Designing a nanobody against a DUF2147 protein

The target is a DUF2147 domain-containing protein from Granulicella mallensis.

Target sequence: MRLLTATYLLLLTLNTSAHAATGVLGDWITPTQSVVRLYPCGSDVCAKIVKVSPTSPETTDLKNPDAGQHNRPLCGLDVGMGFQRIDANHLDGGHLYDPQSGRTYKGTITAEGDDLKLHGYIGISLLGRTEIWHRVSTVVACK

Starting nanobody, numbered sequentially along the chain: DVQLQASGGGSVQAGGSLRLSCVASQNLNSLIAMGWYRQVPGSQRERVALIAGDIIELAGSVEGRFTISRDNAKNSIYLQMNNLKPEDSAVYYCRALGGEPYWGQGTQVTVSS

Computed backbone of the complex, before any changes:
């Protein structure tokens, strides 16, 4: 039995995309000066690295807990997935992988003007952490 | 806690120049981003210039006329404003992002016809 969902979402009514960058989508510089792009991926929002930190000693995913992943490049690496779009400024339920620590965080993302607040935790909600990224204009993705 | 002190505002005639300075209380290398925002009464603050690592951005309305720079030895950023227009009149704020956002005091820029 196949459910044919003709979910034609009216993505065309979000006039916020016609102005300067607002909301969660777009390019964000991190505390280590990498740039991460938040972009639509189906009904969710995903995240990928579009600029590797200029101070990174590594160009591959060497800290991944899975040794089989150690040769994959950081450039273009998908690091976030499963973020449910609550509204233009709020994401919930997603996972964000940090290749510098090899850790994956579950949490929420909130855009406040030019700031992106990431609240994430690993298994224990009382140990949640908040990190702030800053909005930049769309960068040329790394090669 | 980062303290920011902005200076260099004033009154000039259209076509004139001003240089804004912003001194931070700590080393600029510990900050994610610094920039300049401006606000006219009744409007939201708008970002006019950004330095974030090796990324430098200027708002389209000031591109070609304004330049942002940093001097790490003096813990300072600067906004050089050339060919000023009356529409550039605003209160200008220096902003820094470290672990949290920090704002400097505003400095008034007034450009007369």
């Amino acid at each position: 039995m196949r459910l044919l969902t003709a979910t034609y979402l009216l993505l065309l009514t979000l006039n916020t995309s016609a102005h300067a960058a607002t909301g969660v989508l777009g390019d964000w510089i991190t505390p280590t000066q990498s740039v991460v792009r938040l972009y639509p991926c189906g009904s969710d929002v995903c995240a990928k690295i579009v600029k590797v930190s200029p101070t990174s000693p590594e160009t591959t995913d060497l800290k991944n807990p899975d040794a089989g992943q150690h040769n994959r490049p950081l450039c273009g690496l998908d690091v976030g997935m499963g973020f449910q779009r609550i509204d233009a400024n709020h994401l919930d339920g997603g996972h964000l992988y940090d290749p510098q620590s090899g850790r994956t965080y579950k949490g929420t993302i909130t855009a406040e003007g030019d700031d992106l607040k990431l609240h994430g935790y690993i298994g224990i909600s009382l140990l949640g952490r908040t990190e702030i990224w800053h909005r930049v204009s769309t960068v040329v993705a790394c090669k | 806690d980062v303290q920011l002190q902005a200076s260099g505002g004033g009154s000039v005639q259209a076509g004139g120049s001003l240089r804004l300075s912003c001194v931070a209380s700590q080393n600029l290398n510990s900050l994610i981003a610094m920039g300049w925002y401006r606000q006219v009464p009744g409007s939201q603050r708008e970002r006019v210039a950004l330095i974030a690592g090796d990324i430098i951005e200027l708002a389209g309305s000031v591109e070609g006329r304004f330049t942002i720079s940093r001097d790490n030895a003096k813990n300072s950023i600067y906004l050089q404003m050339n060919n000023l227009k009356p529409e550039d009149s605003a209160v200008y704020y220096c902003r820094a992002l470290g672990g949290e956002p920090y704002w400097g005091q505003g400095t008034q820029v007034t450009v007369s016809s």

Every structure and outcome here comes from comparing computer predictions, not from measurement.

Trial 1. Q: Would a variant with I32V in CDR1 and L97F in CDR3 outcompete the starting design? A: No, it is predicted to lose. Where I32 rests on target P31, V32 also reaches target I29, T30, Q33 and H134. But F97 gives up leucine's packing on target I132, and binder A33, R47 and L50 lose their contacts with target H134, which may outweigh the gains. The start remains the parent, the design to beat.

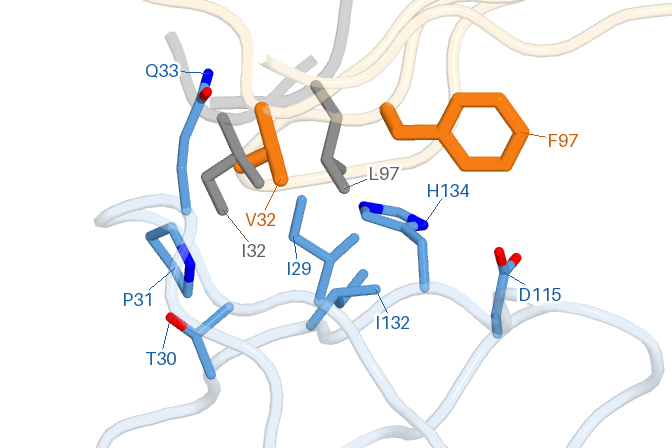
I32V and L97F near target P31, I132 and H134, with old side chains gray, new ones orange and target residues blue. Dashes in these pictures mark polar contacts in a single prediction; only those that persist from model to model count as bonds in the text.

Trial 2. Q: If D54Y and E57I were made in CDR2, would binding suffer? A: Yes, predicted binding suffers badly. In the parent, D54 forms a salt bridge with target K51 and E57 hydrogen-bonds to target S137. The variant has no reliable pose, but tyrosine lacks the charge for the first job and isoleucine the polar atoms for the second.

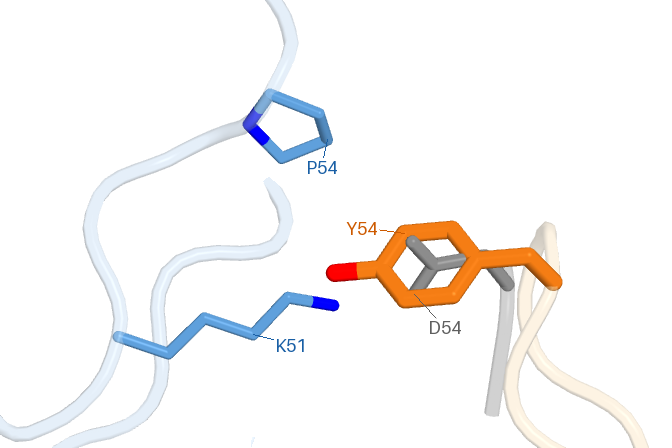
D54Y, overlaid on the parent's pose, near target K51 and P54.

Trial 3. Q: Could L97F and E100Y in CDR3 weaken the interaction? A: Yes, they are expected to weaken it greatly. Binder L97 normally sits against target I132 and H134, while E100 only grazes I132. The variant's placement is uncertain, though a second loss involving F97 hints that a rigid ring fits this strand less well than leucine.

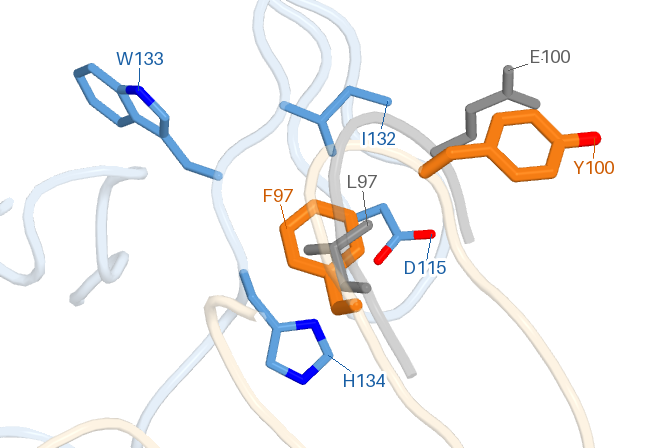
L97F and E100Y near target I132, W133 and H134.

Trial 4. Q: Would a variant with I32V in CDR1 and R95A in CDR3 outcompete the parent? A: No, it is expected to lose. Alanine removes R95's salt bridge to target D115, and V32 leaves target P31 to merely brush Q33. The pose shifts: binder L31 gains packing on target P54, but binder Y37 and R47 lose hydrogen bonds to target D114 and H134, respectively. The bridge may help orient the nanobody.

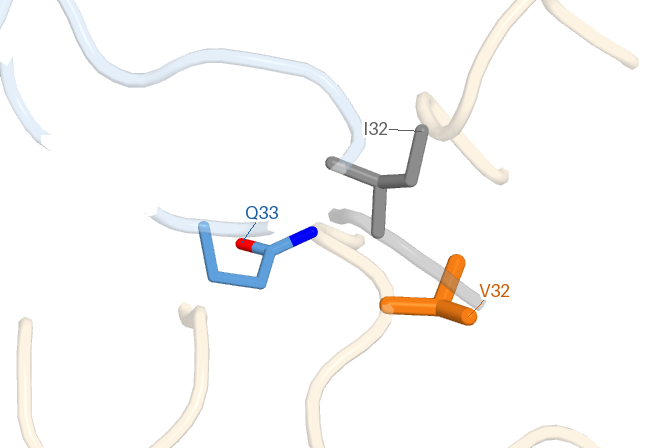
I32V near target Q33, with the parent overlaid on the new pose.

Trial 5. Q: If A52R and D54Q were made in CDR2, would binding suffer? A: Yes, modelled binding falls sharply, and no dependable pose emerges. Binder A52 lies against target I29, where a long, charged arginine may not fit. Neutral glutamine also cannot preserve D54's salt bridge to target K51.

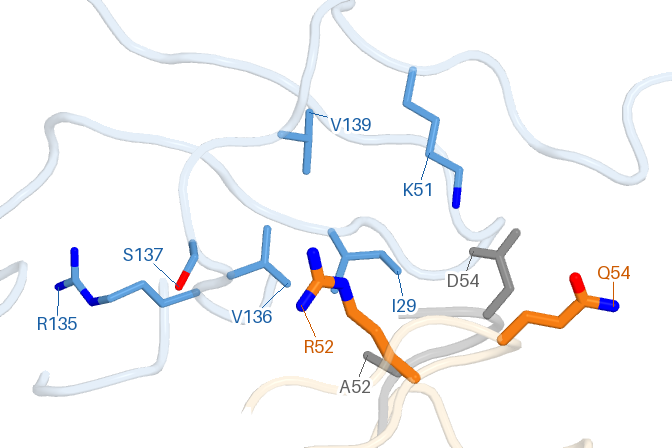
A52R and D54Q, overlaid on the parent's pose, near target I29 and K51.

Trial 6. Q: Could E57L in CDR2 and E100L in CDR3 weaken the interaction? A: Yes, a large drop is predicted, with the new contacts unresolved. Leucine might mimic E57's packing on target V136, but its side chain cannot hydrogen-bond to target S137. Since binder E100 hardly meets the target, E57L is the likelier cause.

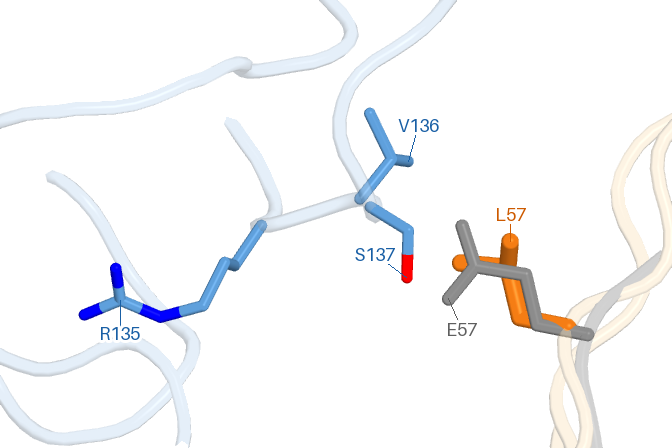
E57L, overlaid on the parent's pose, near target V136 and S137.

Trial 7. Q: Would a variant with E57P in CDR2 and R95Q in CDR3 outcompete the parent? A: No, it is predicted to lose heavily, with no convincing pose. The mutations remove the groups that bond to target S137 and D115, and proline may also distort the binder's backbone. Either change could be responsible.

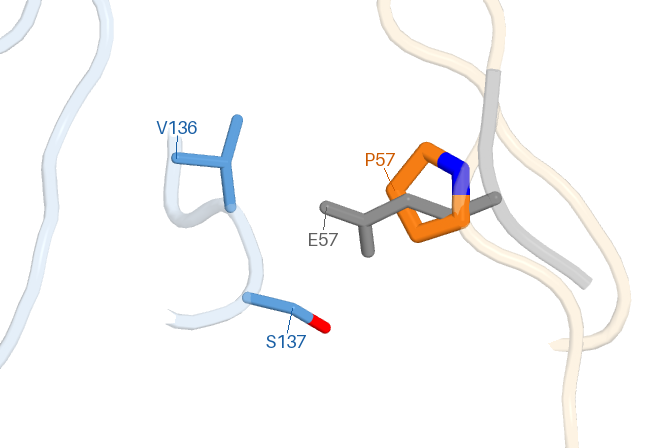
E57P, overlaid on the parent's pose, beside target V136 and S137.

Trial 8. Q: If I55L were made in CDR2, with R95L and G99D in CDR3, would binding suffer? A: Yes, computed binding suffers severely. In the parent, I55 leans on target V136, R95 pairs with target D115, and G99 skims target I132. The variant cannot be placed reliably, but making CDR3 more negative plausibly suits the target's acidic D114 and D115 poorly.

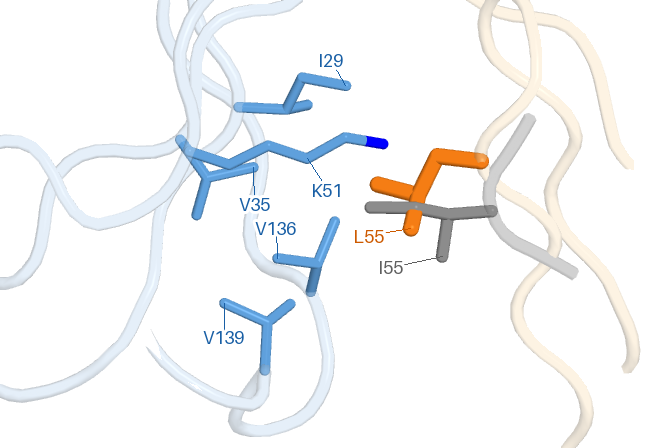
I55L near target I29, V35, V136 and V139.

Trial 9. Q: Could G98L and G99R in CDR3 weaken the interaction? A: Unlikely; they are predicted to strengthen it, and both join the parent. The contacts don't explain why: binder position 98 has no stable partner before or after, and R99 grazes target I132 just as glycine does. Replacing two flexible glycines might steady the loop.

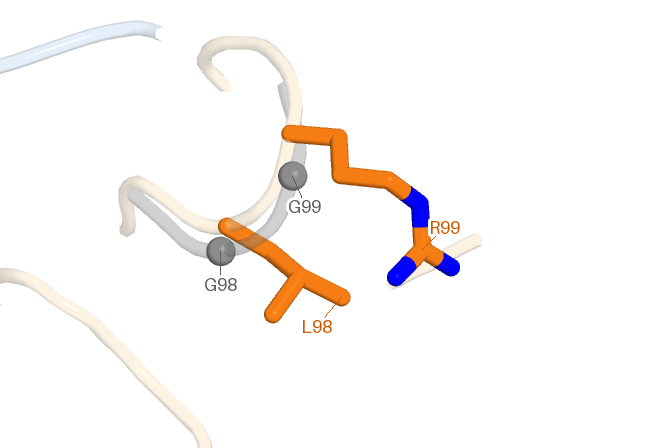
G98L and G99R, with no target residue close enough to be drawn.

Trial 10. Q: Would a variant with I32V in CDR1 and R95L in CDR3 outcompete this parent? A: No, it is expected to fall far behind, with no trustworthy pose. Valine shortens the side chain resting on target P31, and leucine offers target D115 no charge. Alanine, glutamine and leucine at binder position 95 all accompany losses, suggesting that the salt bridge matters.

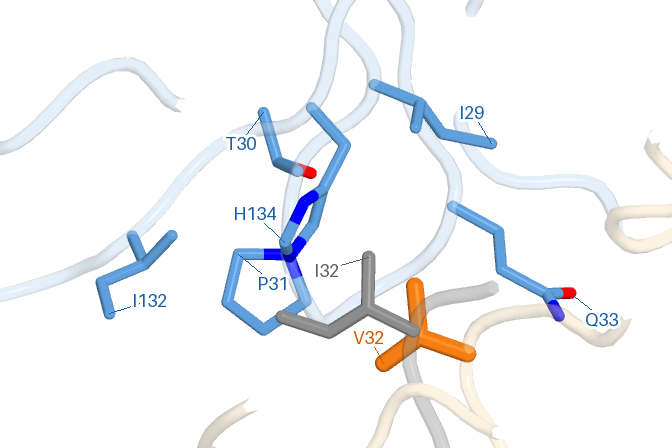
I32V near target I29, P31 and Q33.

Trial 11. Q: If L31F were made in CDR1 and E57D in CDR2, would binding suffer? A: No, predicted binding actually improves, and both carry forward. Binder F31, like leucine, only brushes target Q33. The shorter D57 keeps its charge and its hydrogen bonds to target S137's backbone and side chain, but lets go of target V136. Binder R47 also loses its hydrogen bond to target H134. The preserved bonds may explain why aspartate is tolerated, though not the gain.

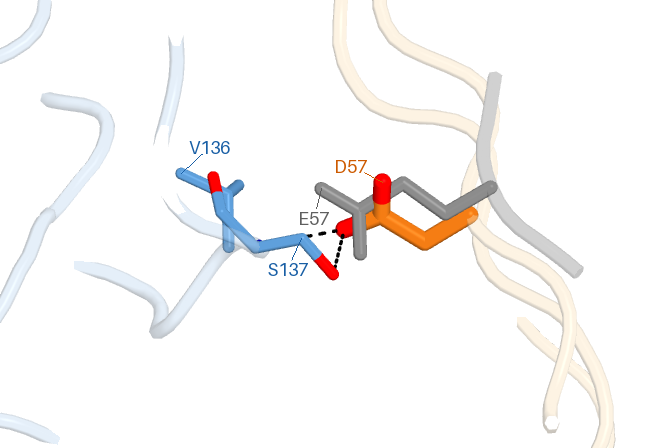
E57D beside target V136 and S137.

Trial 12. Q: Could I32H and A33S in CDR1 weaken the interaction? A: Yes, the modelled interaction is far weaker. H32 gains hydrogen bonds to target P31 and Q33 but loses the parent's packing on target I29, and S33 trades packing on target H134 for a hydrogen bond. Meanwhile, binder Y37 and R95 lose hydrogen bonds to target D114 and H134, respectively. Burying polar groups means stripping away water, a cost the new bonds may not repay.

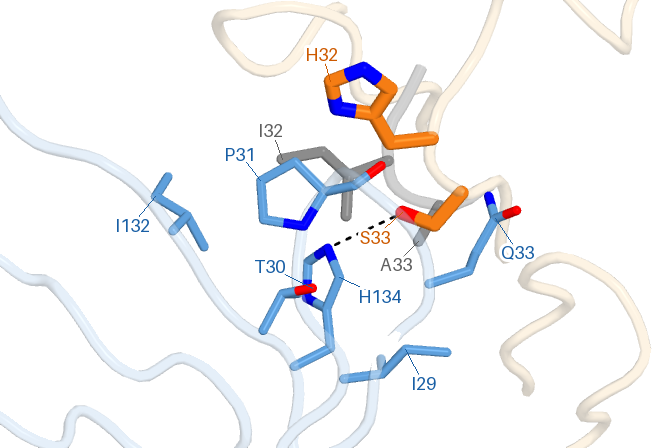
I32H and A33S near target I29, P31, Q33 and H134.

Trial 13. Q: Would a variant with L28I in CDR1, G53S in CDR2 and E100R in CDR3 outcompete the parent? A: Yes, it is predicted to, and it becomes the parent. G53 offers target Q33 only a backbone hydrogen bond, whereas S53 both hydrogen-bonds and nestles against it. Binder position 28 still has no lasting contact, and position 100 still just skims target I132. Serine is the visible candidate, but the charge reversal or L28I could contribute.

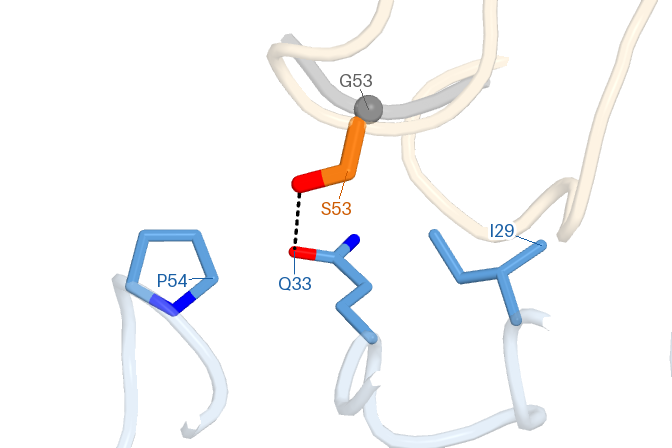
G53S near target I29, Q33 and P54.

Trial 14. Q: If I32K were made in CDR1, with I55E and D57L in CDR2, would binding suffer? A: Yes, it is expected to suffer greatly, and the pose is unresolved. Charges replace the isoleucines that cover target I29, P31 and V136, while a greasy side chain replaces the partner of target S137. All three look chemically mismatched.

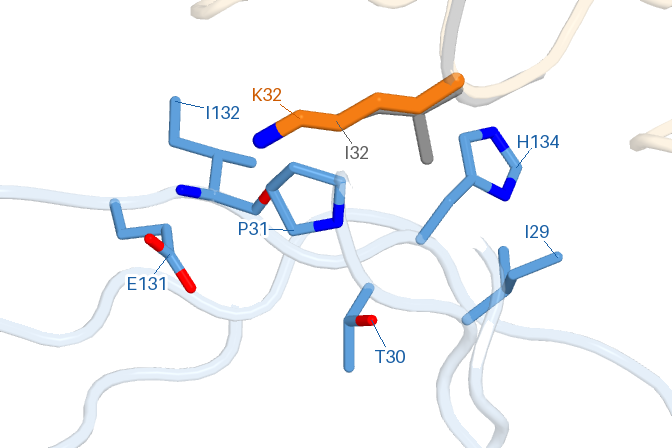
I32K, overlaid on the parent's pose, near target I29, P31 and H134.

Trial 15. Q: Could L50V and D57S in CDR2 weaken the interaction? A: Yes, a steep decline is predicted. V50 keeps target H134 but no longer reaches V136, and S57 retains the hydrogen bonds to target S137 without the packing. Binder I55 gains target V139, but binder R47 loses its hydrogen bond to target R135's backbone and sits near that residue's positive charge. Hydrogen bonding alone may be insufficient at binder position 57, where an acid could also offset nearby positive charges.

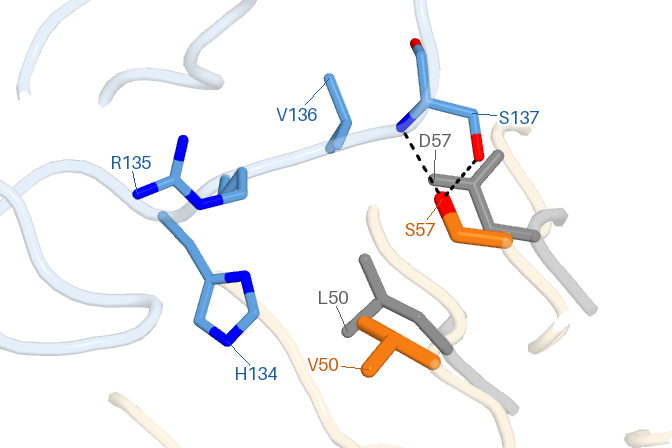
L50V and D57S near target H134, R135, V136 and S137.

The best design comes from trial 13. It carries L28I, L31F, G53S, E57D, G98L, G99R and E100R, has a confidently modelled interface, and is predicted to bind far better than the start.

Final sequence: DVQLQASGGGSVQAGGSLRLSCVASQNINSFIAMGWYRQVPGSQRERVALIASDIIDLAGSVEGRFTISRDNAKNSIYLQMNNLKPEDSAVYYCRALLRRPYWGQGTQVTVSS

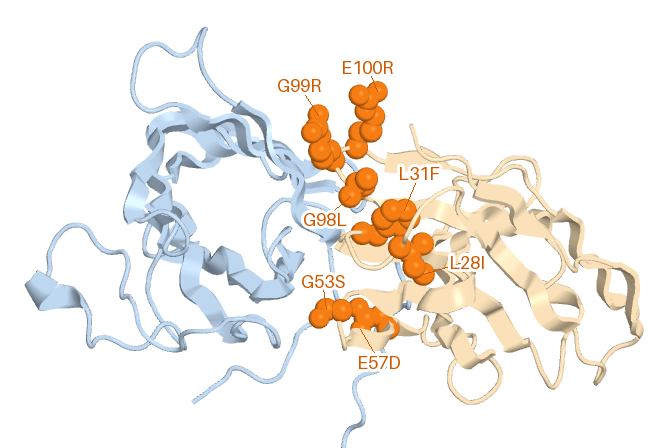
The final complex, with the target pale blue, the binder pale orange and side chains that differ from the start as orange spheres.

No mutation is tried alone, so preferences at individual positions are inferences. The predictions favor a binder that matches the target's charges: R47 against D114, R95 against D115, and D54 against K51. They also favor keeping framework Y37 hydrogen-bonded to target D114, with an acid at binder position 57 facing target S137 and a small polar serine at 53 facing target Q33.

Between these anchors, the predictions favor nonpolar side chains of the original sizes. Binder I32, A33, L50, A52, I55 and L97 together cover target I29, P31, I132, H134 and V136. The room for change lies mostly at the rim, at binder positions 28, 31 and 98 to 100, where a more positive CDR3 accompanies predicted gains. Avoid neutralizing the salt bridges, making position 57 hydrophobic, or putting polar or bulky groups into the nonpolar contacts.